User: The target is a DUF1127 domain-containing protein from Roseobacteraceae.

Target sequence: MAYVSETPRVAGGFTPAWFSAMVEAYRIVRIRREAYRRTFNELSAMNDKELADIGLSSLMVRDIARQAAAMAA

Starting minibinder: NKMIEILDKLIEMVEEGASEEEIVDLANELQEEVEEALEEAEEEDDEDAEAVLDISLILTYATVKLIKKGFHADAINILKLIKKLVEKNQ

In silico complex, binder last:
């Protein structure tokens, strides 16, 4: 029965929808950009032979990083 | 500049009451352009462009959400802000 005591719900202070949209956008963009950078940096540090050993080429690095970003969020 | 052209068209479309589908499709194109520019800025280690484009990308995502929820006036204000940021960074 904790329904009433959580006045953090602050009856008159609902967050405006535009603010919620901005917070969500920030979270999604941050997560996607971090995944992009991580994957891009990891693959860019590999030479052509190392990439080929896992079935990739240097021409694929950005596309793979973009896919990793899309999967993360 | 292609991003500015898209931004001007988006603002016009929202102001004129174009369909949500048309607006969202063009906003997604803007998102792709901003993402590509951001990738290039990161590869060139252009910290100032990265900062502007990171903010622009967040605002673009928010614009799509606001349009889908019917908050068109807020979306227009954000689109104008993106335009100012992009223009200043040119």
């Amino acid at each position: 029965m904790a329904y009433v005591s959580e006045t953090p719900r602050v009856a008159g202070g609902f967050t405006p929808a535009w603010f919620s949209a901005m917070v969500e956008a920030y979270r999604i963009v941050r997560i996607r950009r971090e995944a992009y950078r991580r994957t891009f940096n990891e693959l860019s540090a590999m030479n052509d032979k190392e990439l080929a050993d896992i079935g990739l080429s240097s021409l694929m690095v950005r596309d793979i990083a973009r896919q990793a970003a899309a999967m993360a969020a | 500049n292609k991003m500015i052209e898209i931004l001007d068209k988006l603002i016009e479309m929202v102001e004129e009451g174009a369909s949500e589908e048309e607006i969202v499709d063009l906003a997604n194109e803007l998102q792709e352009e901003v993402e590509e520019a951001l990738e290039e800025a990161e590869e060139e280690d252009d910290e100032d462009a990265e900062a502007v484009l990171d903010i622009s990308l967040i605002l673009t995502y928010a614009t799509v959400k606001l349009i889908k929820k019917g908050f068109h006036a807020d979306a227009i204000n954000i689109l104008k802000l993106i335009k100012k940021l992009v223009e200043k960074n040119q």

All structures and binding changes here are computed predictions for each variant, not measurements.

What do E43D and A62L do to the binder?

Reply: Predicted affinity stays about level, so the starting design remains the parent, the one to beat. In binder helix 2, the shorter Asp43 keeps glutamate's salt bridge to target Arg62. In helix 3, Leu62 adds target Trp18 to alanine's contacts with Ala21 and Met22. Binder Lys65 gains target Ala21, but binder Leu59 and Leu66 lose Met22 and Ala21 respectively, so the gains and losses may cancel.

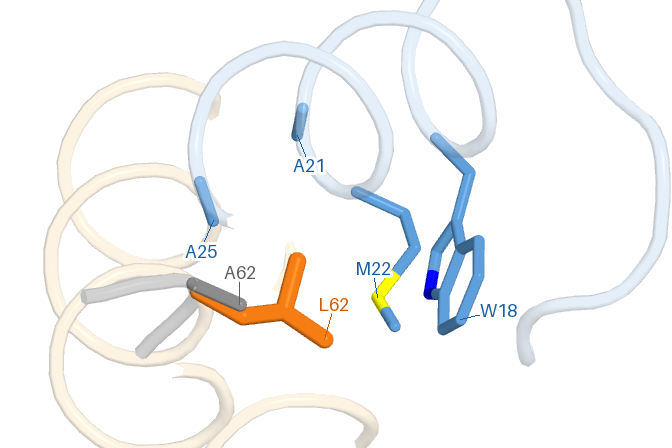
A62L near target Trp18, Ala21, Met22 and Ala25, with the old binder laid onto the new pose, the old side chain gray, the new orange and target residues blue. Each close-up shows one of several predicted models, with close polar atoms joined by dashes; the text goes by what most predictions agree on, which may be fewer bonds.

User: What about E39L, E42Q, E43N and F71M together?

Reply: This design scores far below the parent. Binder Glu39, Glu42 and Glu43 originally form salt bridges with target Arg66, the Arg33 and Arg37 pair, and Arg62, respectively, while binder Phe71 touches target Ala17. Removing three negative charges opposite so many arginines plausibly hurts, but the variant has no reliable placement, and no single replacement can be blamed.

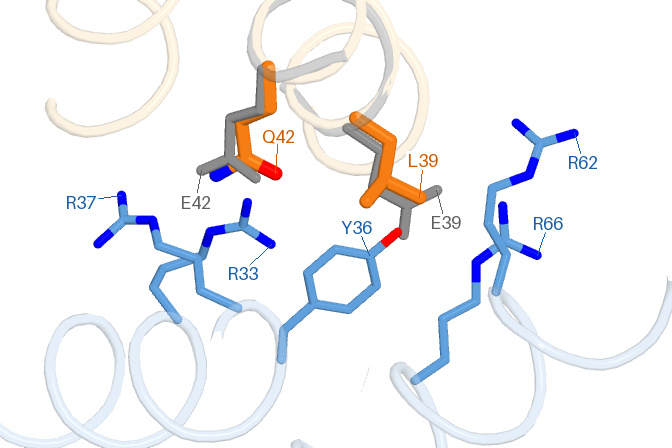
E42Q and E39L laid onto the parent's pose, near target Arg33, Tyr36, Arg37, Arg62 and Arg66.

User: And K65L alone?

Reply: Predicted affinity rises, and this design becomes the parent. Lys65, in binder helix 3, lies against target Glu24 and forms a salt bridge with it. Leucine gives up the charge pair, still touches Glu24 and adds target Ala21. This alanine-rich stretch of helix seems to reward nonpolar packing more than it does that salt bridge.

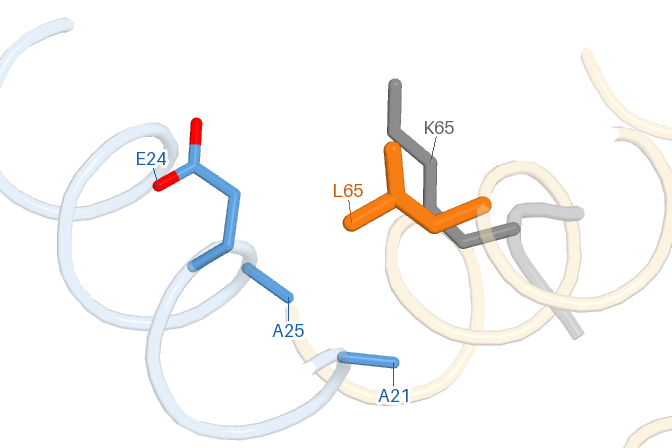
K65L beside target Ala21, Glu24 and Ala25.

User: How do D54S, A62F, L65W and F71M fare?

Reply: The modelled interface deteriorates. Binder position 54 trades a salt bridge with target Arg37 for a hydrogen bond to Arg33. Binder Phe62 adds target Trp18, and binder Trp65 leaves target Glu24 for Ala17 and Trp18, keeping Ala21. Meanwhile, binder positions 66 and 71 both lose target Ala17. Two new rings may disturb the fit despite fresh polar links to target Arg32, though the four replacements cannot be separated.

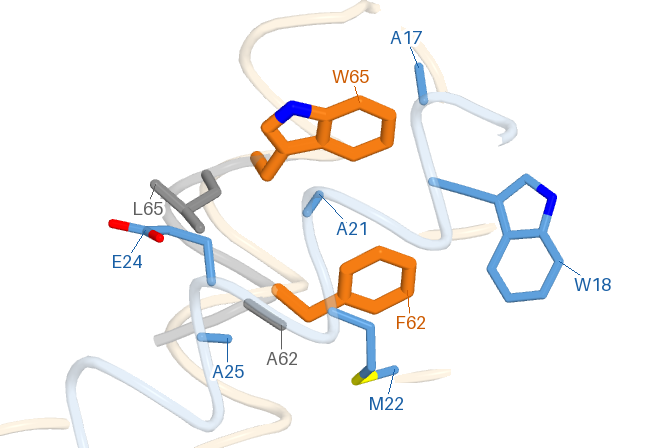
A62F and L65W among target Ala17, Trp18, Ala21, Met22, Glu24 and Ala25.

User: What happens with Y61R?

Reply: Predicted affinity falls sharply. Tyr61, in binder helix 3, covers a nonpolar patch made by target Ala25, Ile28 and Val29. With arginine, no dependable bound arrangement emerges. A flexible, positive side chain is probably a poor substitute for a ring on that patch, especially on a target already rich in arginine.

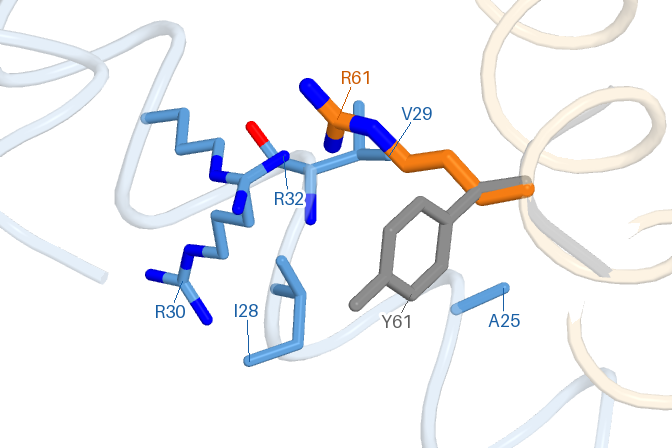
Y61R laid onto the parent's pose, near target Ala25, Ile28, Val29, Arg30 and Arg32.

User: What comes of E42W with D54E?

Reply: The modelled interface improves, and both replacements carry forward. Binder Glu42 pairs with target Arg33 and Arg37, whereas tryptophan lies across Tyr36, Arg37, Phe40 and Asn41. Binder position 54 loses its bridge to Arg37 and only grazes target Val29 and Arg33. Binder Tyr61 also gains packing and a hydrogen bond with target Arg32. Burying a broad ring among aromatic neighbors may outweigh the lost bridges, although this pair alone cannot establish that.

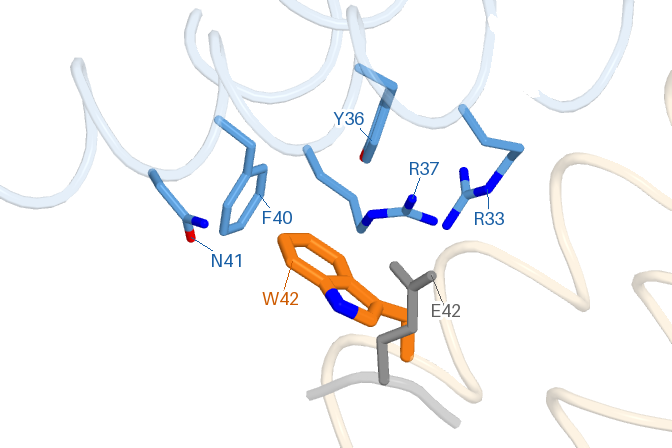
E42W with target Arg33, Tyr36, Arg37, Phe40 and Asn41.

User: How about I55A and L65Y?

Reply: Together they are expected to reduce affinity greatly. Binder Leu65 rests against target Ala21, Glu24 and Ala25, but tyrosine merely brushes Ala17. Binder Tyr61, Leu66 and Asp74 also lose packing contacts. Binder position 55 has no lasting target contact either way, yet shrinking it could weaken the support for helix 3, so either replacement may contribute.

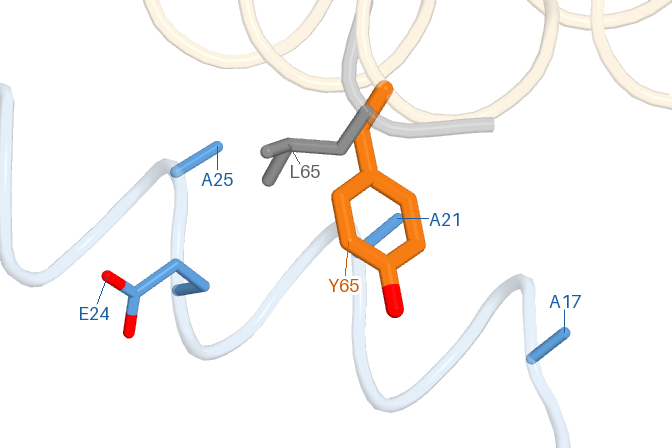
L65Y near target Ala17, Ala21, Glu24 and Ala25.

User: And E39D with Y61P?

Reply: The design scores far below the parent and cannot be placed on the target with confidence. Proline removes the binder ring that covers target Ala25, Ile28, Val29 and Arg32, and it tends to break helices. Aspartate shortens the binder side chain that reaches target Tyr36 and Arg66. A distorted helix 3 is a reasonable guess, but is not isolated here.

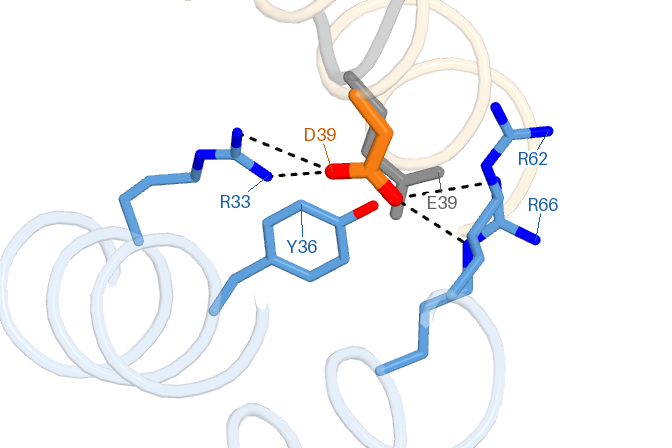
E39D near target Arg33, Tyr36, Arg62 and Arg66.

User: What does W42D do by itself?

Reply: Predicted affinity falls. Binder Asp42 and Glu54 both form salt bridges with target Arg33, but tryptophan's packing across target Tyr36, Arg37, Phe40 and Asn41 disappears. Binder Tyr61 also loses target Val29 and Arg32. Covering surface at position 42 appears to be worth more than matching charge.

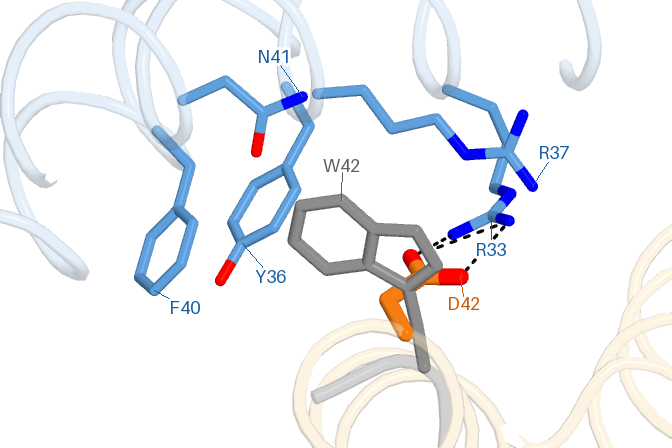
W42D with target Arg33, Tyr36, Arg37, Phe40 and Asn41.

User: What about I58V?

Reply: The design scores about the same as the parent, which is kept. In binder helix 3, valine touches the same target residues as isoleucine: Met22, Ala25, Tyr26 and Val29. Both side chains are branched and nonpolar, which probably explains why losing one carbon matters little.

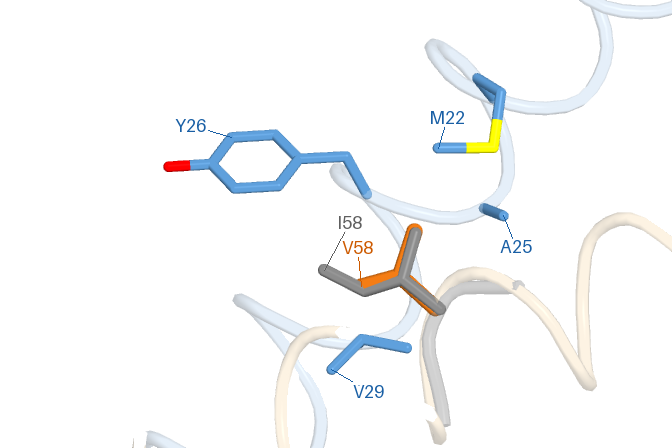
I58V against target Met22, Ala25, Tyr26 and Val29.

User: How does E39Q with E43D compare?

Reply: The modelled interface deteriorates markedly. Binder Gln39 still touches target Tyr36 and Arg66 but cannot form the salt bridge. Binder Asp43 keeps its bridge to target Arg62 while losing Phe40, and binder Trp42 loses target Asn41. The pair may loosen helix 2, though these modest contact changes do not fully explain so large a drop.

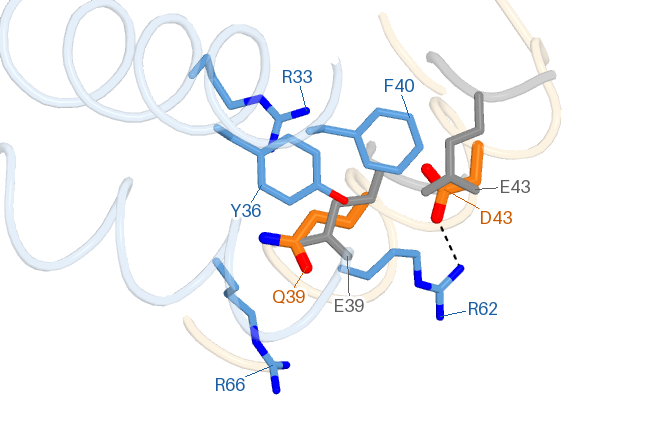
E39Q and E43D near target Arg33, Tyr36, Phe40, Arg62 and Arg66.

User: And W42N?

Reply: It is expected to reduce affinity. Of the target surface that tryptophan covers, binder Asn42 only skims Phe40. Binder Glu43 loses Phe40, and binder Tyr61 loses target Val29 and its hydrogen bond to Arg32. New bridges from binder Glu54 to target Arg33 and Arg37 apparently cannot make up for the missing ring.

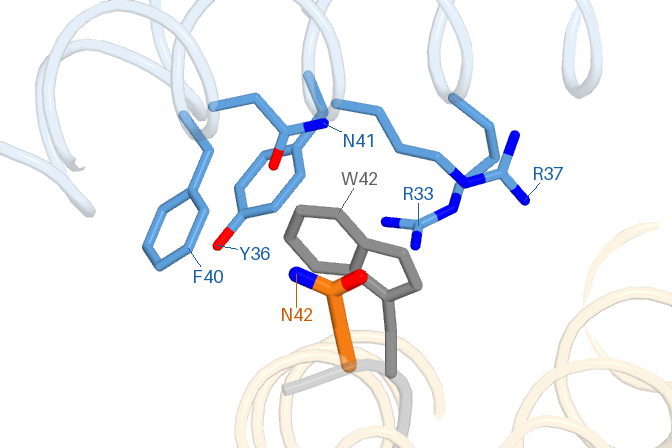
W42N beside target Arg33, Tyr36, Arg37, Phe40 and Asn41.

User: What follows from M13K, E16S, Y61F and I78T?

Reply: This design scores above the parent and takes its place, with all four replacements. Binder Phe61 loses tyrosine's hydrogen bond to target Arg32 but still covers Ala25, Ile28, Val29 and Arg32, so the hydroxyl looks dispensable. In binder helix 4, Thr78 hydrogen-bonds to target Trp18, where isoleucine has no stable contact, and binder Asp74 gains a hydrogen bond to target Thr15. Binder positions 13 and 16, in helix 1, stay off the interface. The new hydrogen bonds may help, but the credit belongs to the set.

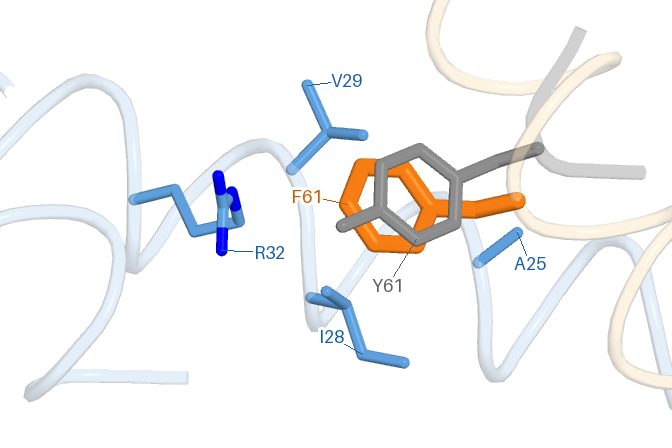
Y61F against target Ala25, Ile28, Val29 and Arg32.

User: What about E39Q paired with L57N?

Reply: Predicted affinity hardly moves, and the parent stays. Binder Gln39 keeps target Tyr36 and swaps the salt bridge to Arg66 for a hydrogen bond. Binder Asn57 retains only a trace of leucine's contact with target Val29. The charge at 39 thus seems dispensable here, suggesting that the earlier drop with E39Q depends on its pairing with E43D or on that parent.

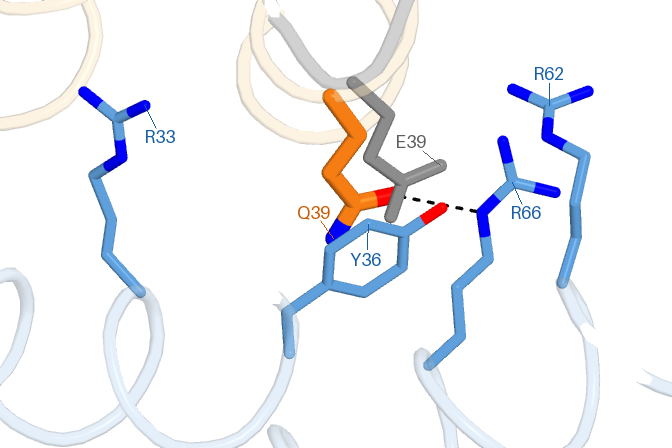
E39Q near target Arg33, Tyr36, Arg62 and Arg66.

User: How does W42E fare?

Reply: It scores below the parent. Binder Glu42 recovers its original bridges to target Arg33 and Arg37 but gives up tryptophan's broad packing, and binder Glu43 loses a hydrogen bond to target Tyr36. This single reversal supports the idea that tryptophan drives the earlier gain from E42W with D54E.

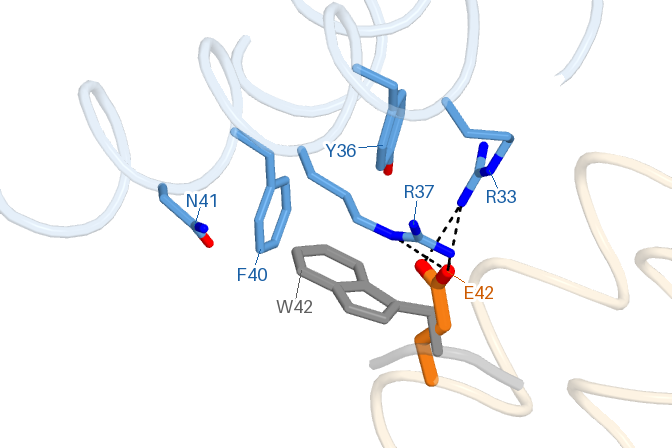
W42E with target Arg33, Tyr36, Arg37, Phe40 and Asn41.

User: And F61D with L65K?

Reply: Predicted affinity falls steeply. Binder Asp61 keeps only target Ala25, losing Ile28, Val29 and Arg32, while binder Lys65 keeps only target Glu24, losing Ala21 and Ala25. Charged groups are costly to pull out of water, so both probably suit this largely nonpolar surface poorly, though their shares are unknown.

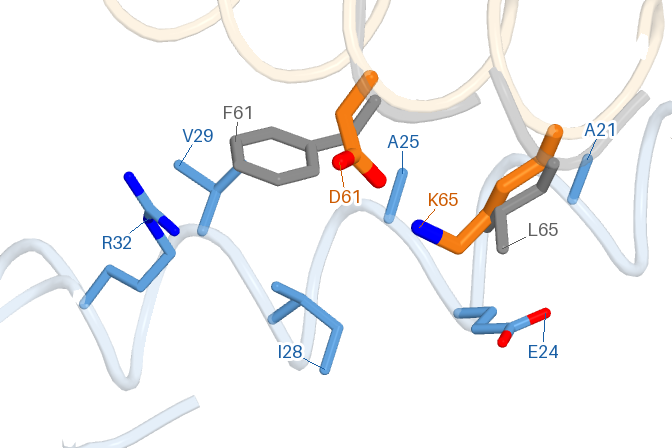
F61D and L65K facing target Ala21, Glu24, Ala25, Ile28, Val29 and Arg32.

User: What does F71H do?

Reply: The modelled interface is essentially unchanged, so the parent keeps phenylalanine. Either ring in this binder loop rests on target Ala17, suggesting that this small contact tolerates a more polar ring.

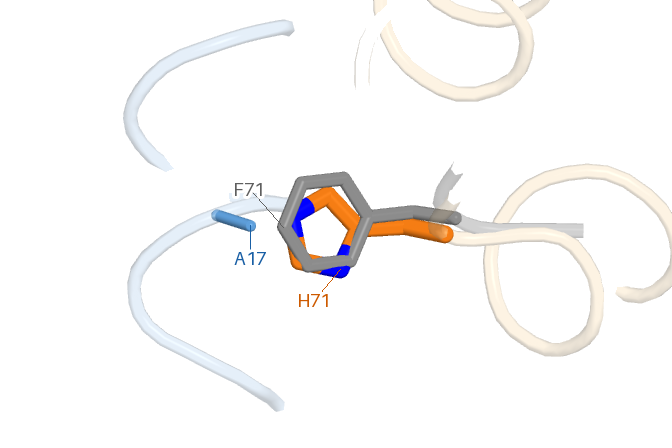
F71H beside target Ala17.

User: How about W42E with L65Y?

Reply: The pair is expected to reduce affinity. Binder Glu42 again exchanges broad packing for bridges to target Arg33 and Arg37. Binder Tyr65 keeps target Ala21 and Glu24 but trades Ala25 for Ser20, and binder Ala62 loses target Met22. Since W42E alone also scores below the parent, any added cost of tyrosine is unclear.

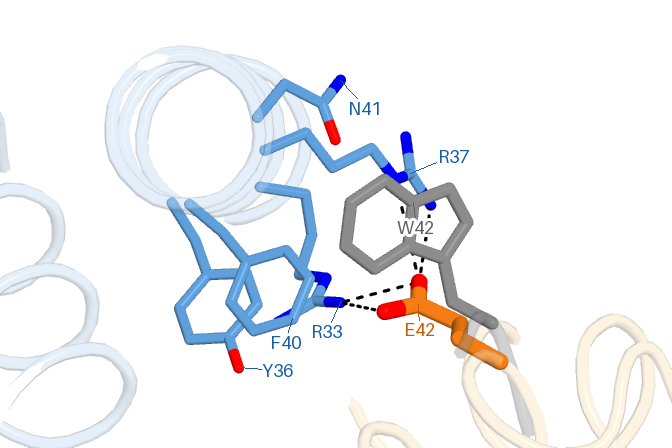
W42E among target Arg33, Tyr36, Arg37, Phe40 and Asn41.

User: Which design is best overall?

Reply: It is the design carrying M13K, E16S, E42W, D54E, Y61F, K65L and I78T. Its predicted affinity is far above the starting design's, and its interface is modelled with confidence.

Final sequence: NKMIEILDKLIEKVESGASEEEIVDLANELQEEVEEALEEAWEEDDEDAEAVLEISLILTFATVLLIKKGFHADAINTLKLIKKLVEKNQ

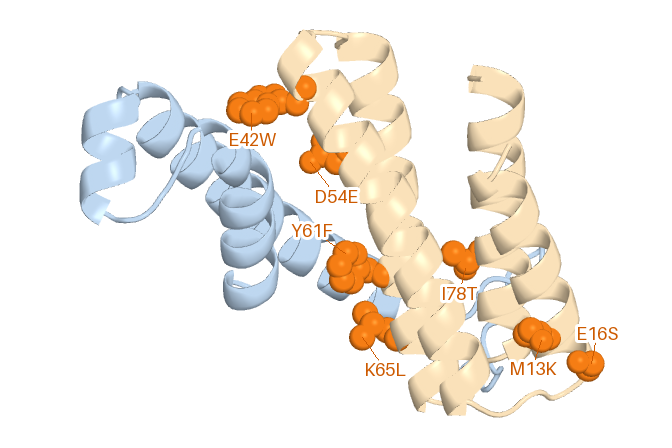
The whole final complex, with the target pale blue, the binder pale orange and side chains that differ from the start as orange spheres.

User: What does this target want from a binder?

Reply: The predictions favor a nonpolar face on binder helix 3, where Ile58, Leu59, Phe61, Ala62, Leu65 and Leu66 cover the target helix from Trp18 to Arg32. An aromatic ring suits position 61, leucine does best at 65, and isoleucine or valine serves at 58.

On binder helix 2, they favor Trp42 across target Tyr36, Arg37, Phe40 and Asn41, surrounded by glutamates at 35, 36, 39 and 43 that pair with target Arg32, Arg62 and Arg66. At the other end, binder Asp74 and Thr78 offer hydrogen bonds to target Thr15 and Trp18, though their separate value is untested.

The predictions disfavor small polar or acidic residues at binder position 42, even when salt bridges result. Designs with charge or proline at 61, larger rings at 65, or positions 39, 42 and 43 all neutralized also score lower, although most of that evidence comes from combined replacements.